# Editing an antibody Fv against a SnoaL-like protein

Our target was a SnoaL-like domain-containing protein from Alphaproteobacteria.

Target sequence: MVRFLDAWARKSVEDIISMVTDDVVLESAFGPDSHGKRFVGKKAFAEGTVRFFDVLKDMSSKDRTYAIMGDKGFTEATRTYTDAAGKRVTVRVCDIFDFRDGKVSSKRAYIKQLTAE

Starting Fv, numbered sequentially along each chain: VH: EVQLQESGPSLVKPSQTLSLTCSVTGDSLDFKLSSWIRKFPGNKLEYMGYILDDDIYFYHPSLKSRISITRDTSKNQYYLQLNSVTTEDTATYYCARRSLKYWGQGTSVTVSS VL: DIVLTQSPATLSVTPGDSVSLSCRASQSINKILHWYQQKSHESPRLLIKYTSESMSGIPSRFSGSGSGTDFTLSINSVETEDFGMYFCQQSQNKPYTFGGGTKLEIK

This is the structural model for those sequences.
Amino acid sequence: MVRFLDAWARKSVEDIISMVTDDVVLESAFGPDSHGKRFVGKKAFAEGTVRFFDVLKDMSSKDRTYAIMGDKGFTEATRTYTDAAGKRVTVRVCDIFDFRDGKVSSKRAYIKQLTAE
Amino acid sequence: EVQLQESGPSLVKPSQTLSLTCSVTGDSLDFKLSSWIRKFPGNKLEYMGYILDDDIYFYHPSLKSRISITRDTSKNQYYLQLNSVTTEDTATYYCARRSLKYWGQGTSVTVSS
Amino acid sequence: DIVLTQSPATLSVTPGDSVSLSCRASQSINKILHWYQQKSHESPRLLIKYTSESMSGIPSRFSGSGSGTDFTLSINSVETEDFGMYFCQQSQNKPYTFGGGTKLEIK
Repeated sequence: MVRFLDAWARKSVEDIISMVTDDVVLESAFGPDSHGKRFVGKKAFAEGTVRFFDVLKDMSSKDRTYAIMGDKGFTEATRTYTDAAGKRVTVRVCDIFDFRDGKVSSKRAYIKQLTAE
Repeated sequence: EVQLQESGPSLVKPSQTLSLTCSVTGDSLDFKLSSWIRKFPGNKLEYMGYILDDDIYFYHPSLKSRISITRDTSKNQYYLQLNSVTTEDTATYYCARRSLKYWGQGTSVTVSS
Repeated sequence: DIVLTQSPATLSVTPGDSVSLSCRASQSINKILHWYQQKSHESPRLLIKYTSESMSGIPSRFSGSGSGTDFTLSINSVETEDFGMYFCQQSQNKPYTFGGGTKLEIK
């Protein structure tokens, strides 16, 4: 898990993909369904990961905490990025992981919604 | 171990297409970045783009209309095509992989009449 | 595009001197900056990735530091084999960009 989070912080798509199962599932924080947009399998996972970094320009994370309980893990962090309108956004994020055979089998992303007062 | 070798023409006329091949040994192409970098006269380096998978690639915006990066996994090769070249495309071209960990020896390409 | 400015453009030293090469980014790139060495008639060689992680086989006299916009490659006790070009490169945002380079040459 720590190596996987480090690979995400470094934006290393290659390292990220090396640490997932063949049937990995990525659920984005955004998308048309209740679970966000879902990417299944390494190819779709790779596409989703690359798109994530392209959309969230200048992304960085800080104040990360994490915990691992058996085959499940979670992390929280403060994310700063540039949105599609060019605005800098700072928001709290949470990801939940499932593990199988020492690799990530799913990553489900959640993000605080920023609203006008 | 991991070895990369560029091949292709050293001289190309303006308006033609530059085509280069990177032959890879000791490493699989699958889900690893395969990149093209060029170095202009005067030591300026430019990251031209990469291919990660047939549907997952990136091209430098200034080259987007002219560049294609493709691969053939059965030959363990990947390719650069740069259309409509000008003298400003004169450079040494490198293939590089694994986030620029491995580099080919480079191939010098001159664009001249 | 993120511009990387390397200074000085040329650094003339005697073997045994210790030197620092600077790379400054036009905006924060966190720690996602890499250093390459290129000797005459050779391909670039990745020395240090992610600011401070030395690649396997790189002499311990090379070290990197920095964060945000200001980064340094340090070479303790320069050896004759160290002369050549040094480039920084960022992969925080596409397009990925290189600095203009620093030439390390013998005095």

Every structure and binding effect that follows was predicted by computer, and none was measured at the bench.

## 1. VH S99F and VL N30I

We began with VH S99F and VL N30I, and predicted binding was unchanged. In CDR-H3, serine had hydrogen-bonded to target E14, which phenylalanine only brushed. In CDR-L1, isoleucine settled against target S60, where asparagine had made glancing contact. Meanwhile VH R98 formed a salt bridge to E14, perhaps compensating for the serine. We kept the starting design as the current lead.

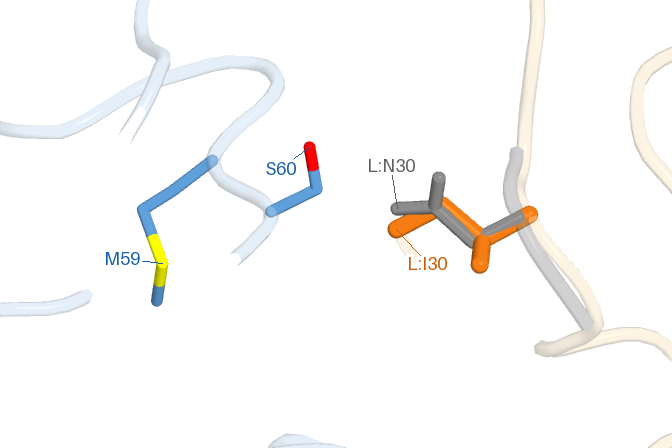
VL N30I beside target M59 and S60, with the old side chain gray, the new one orange and target residues blue. The close-ups each come from a single predicted structure, whose polar contacts are dashed; the text goes by what most predictions agree on, which may be fewer bonds.

## 2. VL I32A and VL N93Y

With VL I32A and VL N93Y, the modelled interaction got weaker. The CDR-L1 isoleucine had rested against target R10 and K11, and alanine made no lasting contact. In CDR-L3, tyrosine still hydrogen-bonded to target D58 but lost asparagine's bond to its backbone. Neighboring hydrogen bonds from VL Q27 and VL Q92 went too. Either edit could have been responsible, and both were dropped.

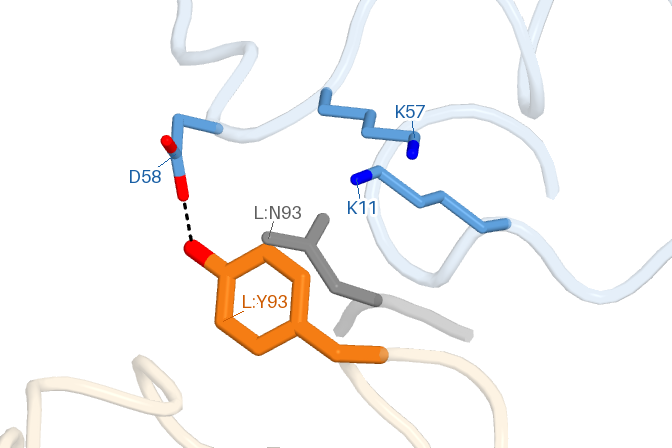
VL N93Y with target K11, K57 and D58.

## 3. VH F31L

VH F31L on its own left predicted binding about the same. This CDR-H1 phenylalanine lay across target I17, K42, K43 and A46, a helical surface where even the lysines offer nonpolar stems. Leucine covered all but A46, which suggested that a smaller hydrophobic side chain could do the job. The current lead retained phenylalanine.

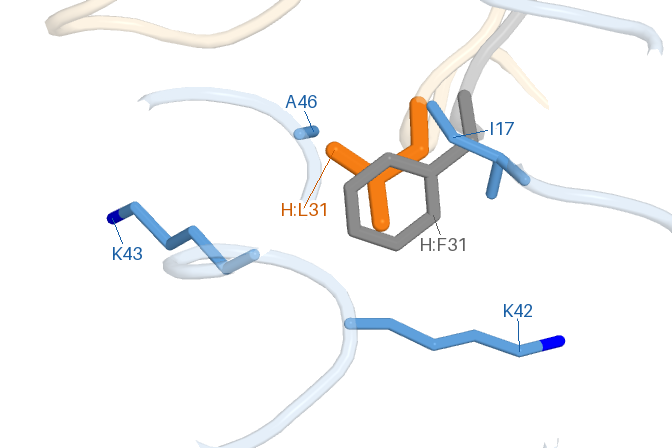
VH F31L among target I17, K42, K43 and A46.

## 4. VH Y50R and VH D53Y

The CDR-H2 pair VH Y50R and VH D53Y was predicted to impair binding. At VH 50, a faint contact with target V50 became a faint one with target V13. At VH 53, tyrosine still leaned on target K43 but could not form aspartate's salt bridge. The lost charge pair, the bulky ring or the added arginine might each have mattered. We kept neither edit.

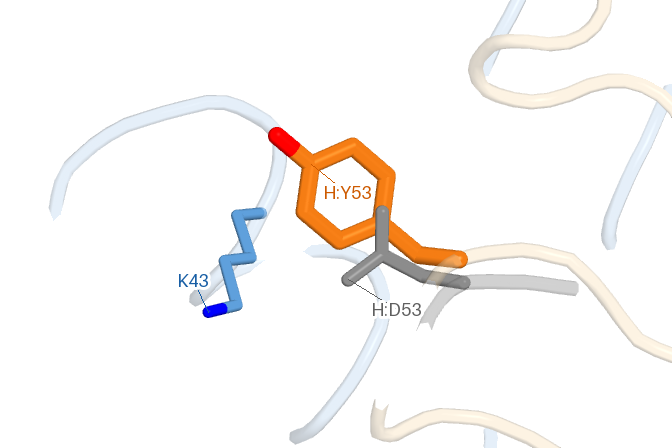
VH D53Y next to target K43.

## 5. VL Y50N

Predicted binding was reduced by VL Y50N, in CDR-L2. Asparagine still touched target R10, as tyrosine had, but the nearby salt bridge between VL E53 and R10 disappeared. An aromatic ring offers arginine a broad, flat surface, so the tyrosine may have held R10 in position for the glutamate. Tyrosine stayed.

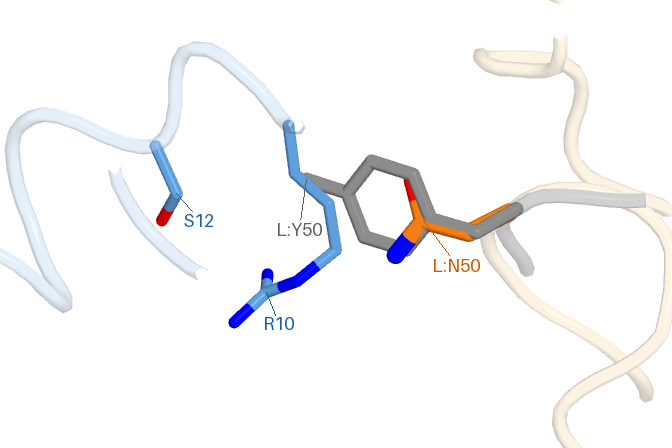
VL Y50N with target R10 and S12.

## 6. VH I56V and VL N30Q

Next came VH I56V with VL N30Q, and the modelled interaction got stronger. In CDR-H2, valine kept isoleucine's contacts with target E47 and V50 while giving up A46. In CDR-L1, the longer glutamine turned a marginal contact into a hydrogen bond to the backbone of target M59 and a snug fit against S60. VL Q92 also gained a hydrogen bond to target K11. Added reach was a plausible explanation, although the edits were never separated. This mutant became the current lead.

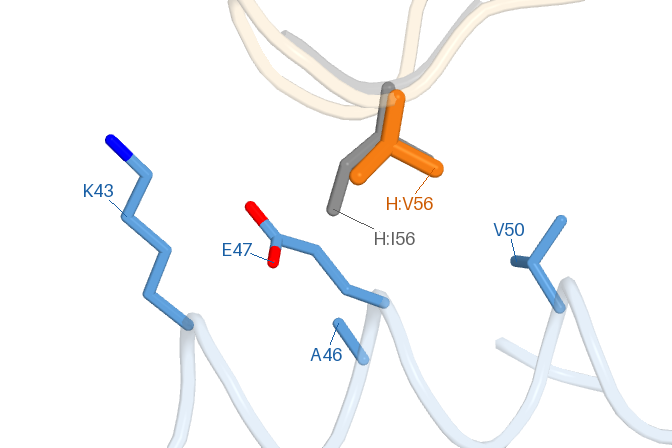
VH I56V beside target K43, A46, E47 and V50.

## 7. VH S99K and VL Y50R

Combining VH S99K with VL Y50R made predicted binding far weaker. Serine had hydrogen-bonded to target E14, and tyrosine had supported target R10. The mutant could not be placed reliably on the target, so its contacts were unknown. Arginine facing R10 could have been repelled, or lysine could have fitted poorly despite the nearby acid. Both edits were discarded.

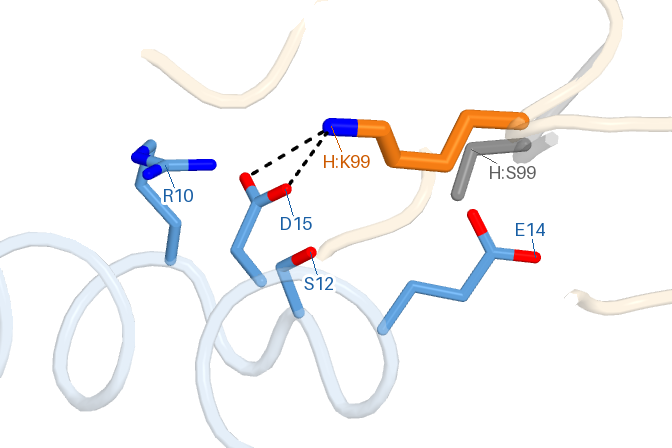
VH S99K with target R10, S12, E14 and D15.

## 8. VH K32G and VL K94M

VH K32G together with VL K94M was predicted to impair binding severely. In CDR-L3, methionine gave up lysine's salt bridge to target D54, making a backbone hydrogen bond to target K57 instead. In CDR-H1, lysine had only grazed target E14, yet with glycine there, the adjacent VH L33 lost its backbone hydrogen bond and packing with E14. Glycine may have loosened the loop, but the missing salt bridge was equally a suspect. The current lead stood.

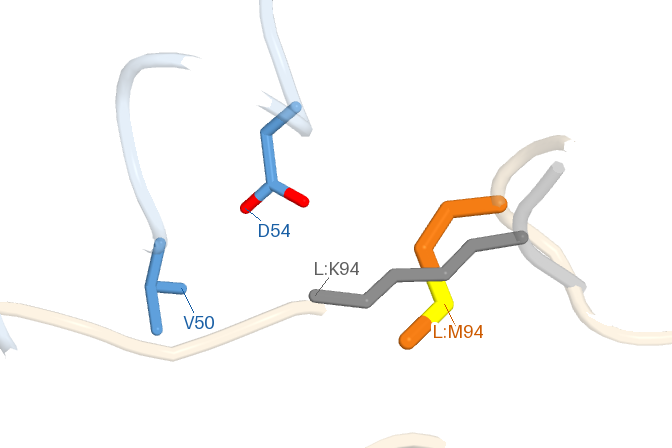
VL K94M near target V50 and D54.

## 9. VH V56S

The single edit VH V56S greatly reduced predicted binding. Valine had nestled against target E47 and V50, whereas the serine mutant gave no trustworthy binding arrangement. Since both isoleucine and valine had been accommodated, the likely inference was that this patch of helix needed a nonpolar partner, and serine was too small and polar. We kept valine.

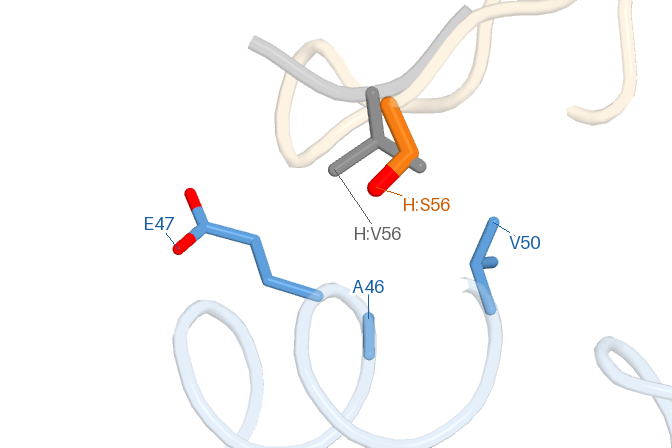
VH V56S, laid onto the earlier design's pose, with target A46, E47 and V50.

## 10. VH D53E and VL N93E

After VH D53E and VL N93E, predicted binding was essentially unchanged. The longer acid at VH 53 lost the salt bridge to target K43. Glutamate at VL 93 kept a hydrogen bond to the backbone of target D58 and gained contact with K57, but brought negative charge close to D58. VL Q27 also lost its bond to D58. The contacts did not explain why this cost so little, and neither edit was carried forward.

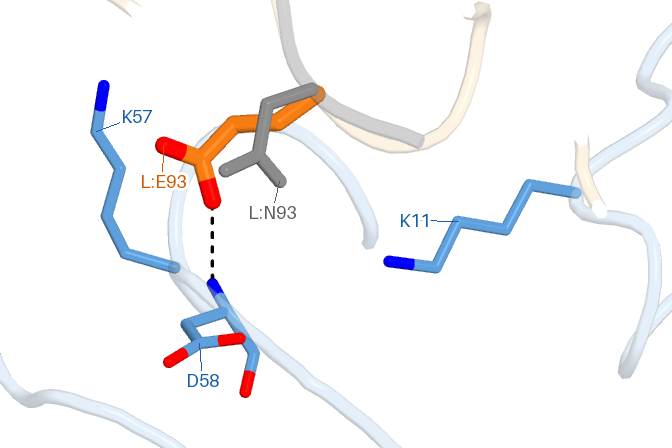
VL N93E with target K11, K57 and D58.

## 11. VH R98S and VL E53H

The modelled interaction weakened with VH R98S and VL E53H. In CDR-H3, arginine and serine alike only skimmed target E14. In CDR-L2, histidine lost glutamate's salt bridge to target R10 and found no stable replacement. That echoed mutant 5, although several VH contacts also shifted, so the histidine could not take sole blame. We set both edits aside.

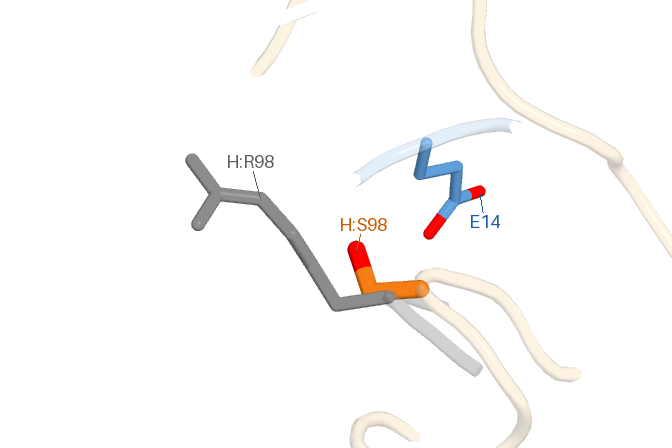
VH R98S near target E14.

## 12. VL I32L

VL I32L was predicted to improve binding. In CDR-L1, leucine lay against target R10 and K11, just as isoleucine had, so the contacts alone did not explain the gain. Leucine branches farther from the backbone and may have fitted the nonpolar stems of these basic residues more comfortably. This mutant became the current lead.

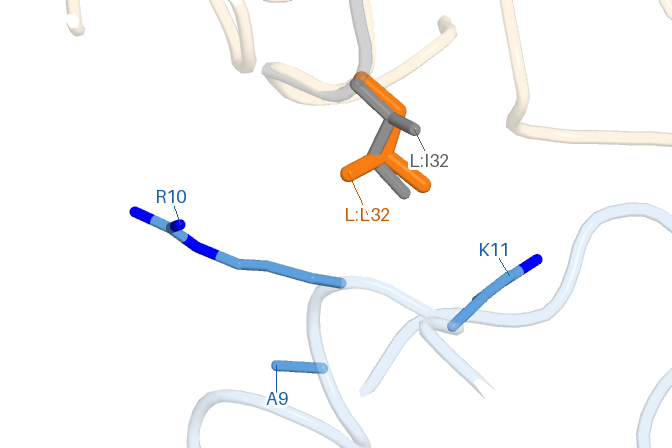
VL I32L beside target A9, R10 and K11.

## 13. VH F31L and VL S91T

Pairing VH F31L with VL S91T made no appreciable difference to predicted binding. Leucine held on to target I17 and K42, this time losing K43 as well as A46. In CDR-L3, threonine stayed at the fringe of target K11, like serine before it. The result agreed with the tolerance seen in mutant 3, and the current lead was unchanged.

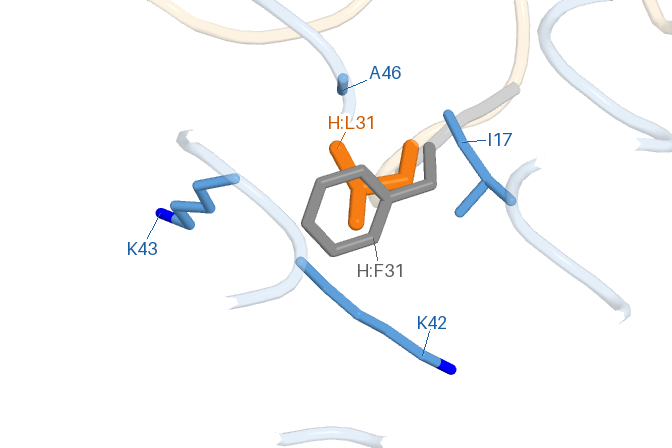
VH F31L with target I17, K42, K43 and A46.

## 14. VH D53L and VL Y50W

Predicted binding also held steady with VH D53L and VL Y50W. Leucine still touched target K43, removing both aspartate's salt bridge and its unfavorable proximity to target E47, effects that may have cancelled. Tryptophan preserved an aromatic face against target R10 and extended to S12, while the VL E53 salt bridge survived. Neither edit was adopted.

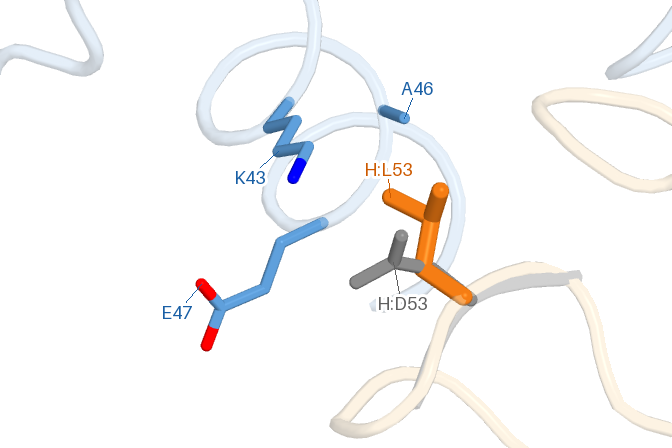
VH D53L beside target K43, A46 and E47.

## 15. VL Y50P

With VL Y50P, predicted binding was weaker. Proline remained in contact with target R10, but VL E53 lost its salt bridge to that arginine, just as in the asparagine mutant. Merely touching R10 was apparently insufficient, and the pattern pointed to a supporting role for an aromatic ring. Tyrosine stayed again.

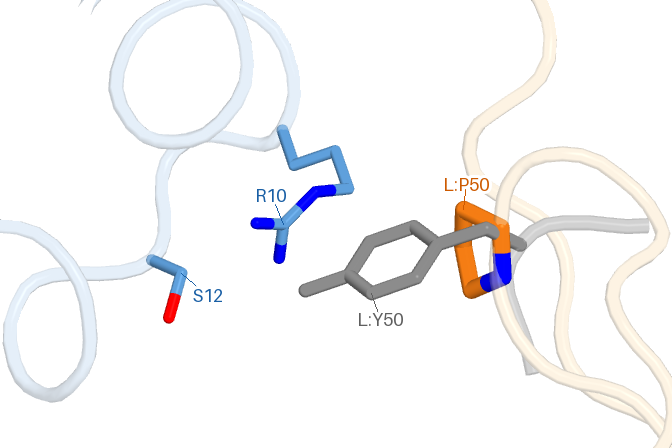
VL Y50P with target R10 and S12.

## 16. VH L33I

VH L33I left the modelled interaction about as strong as before. This CDR-H1 isoleucine preserved leucine's packing and backbone hydrogen bond with target E14. VH S99 lost its hydrogen bonds to E14 at no evident cost, suggesting, as mutant 1 had, that they were dispensable. We retained leucine.

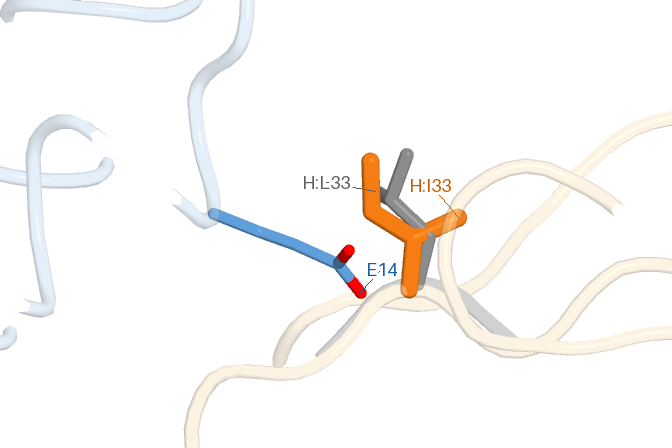
VH L33I next to target E14.

## 17. VH K32Y and VL N93H

VH K32Y and VL N93H made the modelled interaction much weaker. Tyrosine pressed against target E14 and I17, where lysine had made little contact, but VH L33 lost its packing and backbone hydrogen bond with E14. Histidine still hydrogen-bonded to target D58, though no longer to its backbone. New CDR-H2 contacts with target A46, V50 and D54 did not make up the difference. As in mutant 8, a disturbed CDR-H1 was a plausible but unisolated cause. Both edits were dropped.

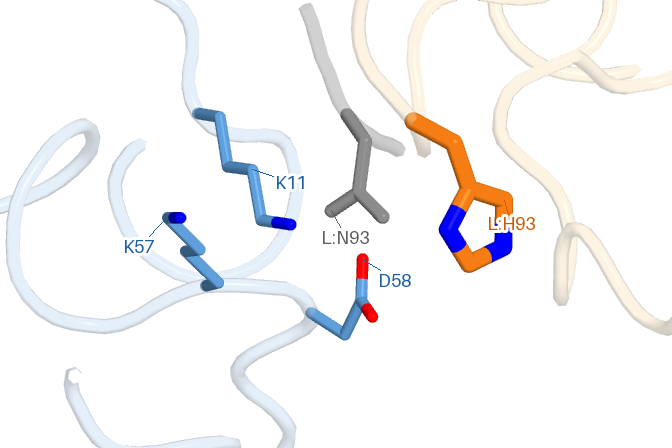
VL N93H with target K11, K57 and D58.

## What the predictions favored

The best design overall was mutant 12, carrying VH I56V, VL N30Q and VL I32L. Its interface was modelled with confidence, and its predicted binding was stronger than that of the starting Fv.

Final Fv: VH: EVQLQESGPSLVKPSQTLSLTCSVTGDSLDFKLSSWIRKFPGNKLEYMGYILDDDVYFYHPSLKSRISITRDTSKNQYYLQLNSVTTEDTATYYCARRSLKYWGQGTSVTVSS VL: DIVLTQSPATLSVTPGDSVSLSCRASQSIQKLLHWYQQKSHESPRLLIKYTSESMSGIPSRFSGSGSGTDFTLSINSVETEDFGMYFCQQSQNKPYTFGGGTKLEIK

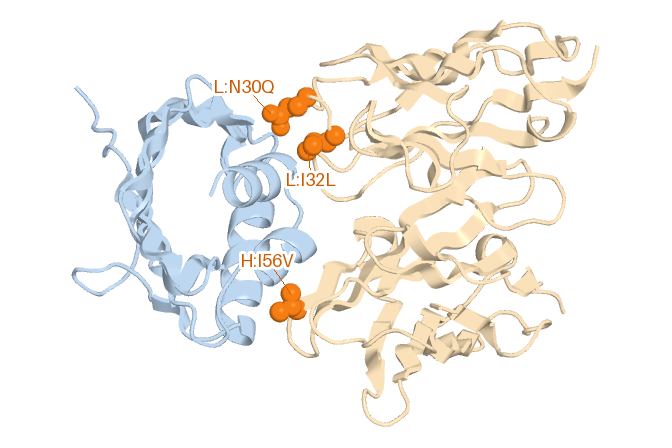
The whole final complex, with the target pale blue, the binder pale orange and side chains that differ from the start as orange spheres.

The clearest preferences came from single edits. The predictions favored a branched, nonpolar side chain at VH 56 against target E47 and V50. Around target R10 and K11, they favored leucine at VL 32 and an aromatic ring at VL 50, apparently supporting the salt bridge from VL E53. VH 31 accepted phenylalanine or leucine against target I17 and K42, and VH 33 accepted leucine or isoleucine with its backbone bonded to target E14.

Paired edits gave more tentative guidance. They favored glutamine at VL 30 reaching the backbone of target M59, a residue such as asparagine at VL 93 bonding to the backbone of target D58, and lysine at VL 94 opposite target D54. The salt bridge from VH D53 and the hydrogen bonds from VH S99 appeared more negotiable.

The predictions argued against serine at VH 56 and against asparagine or proline at VL 50. Less certainly, they discouraged alanine at VL 32, rings at VL 93, the combination of lysine at VH 99 with arginine at VL 50, and replacing VH K32, which hardly contacted the target but may have kept its neighbor's backbone aligned with target E14.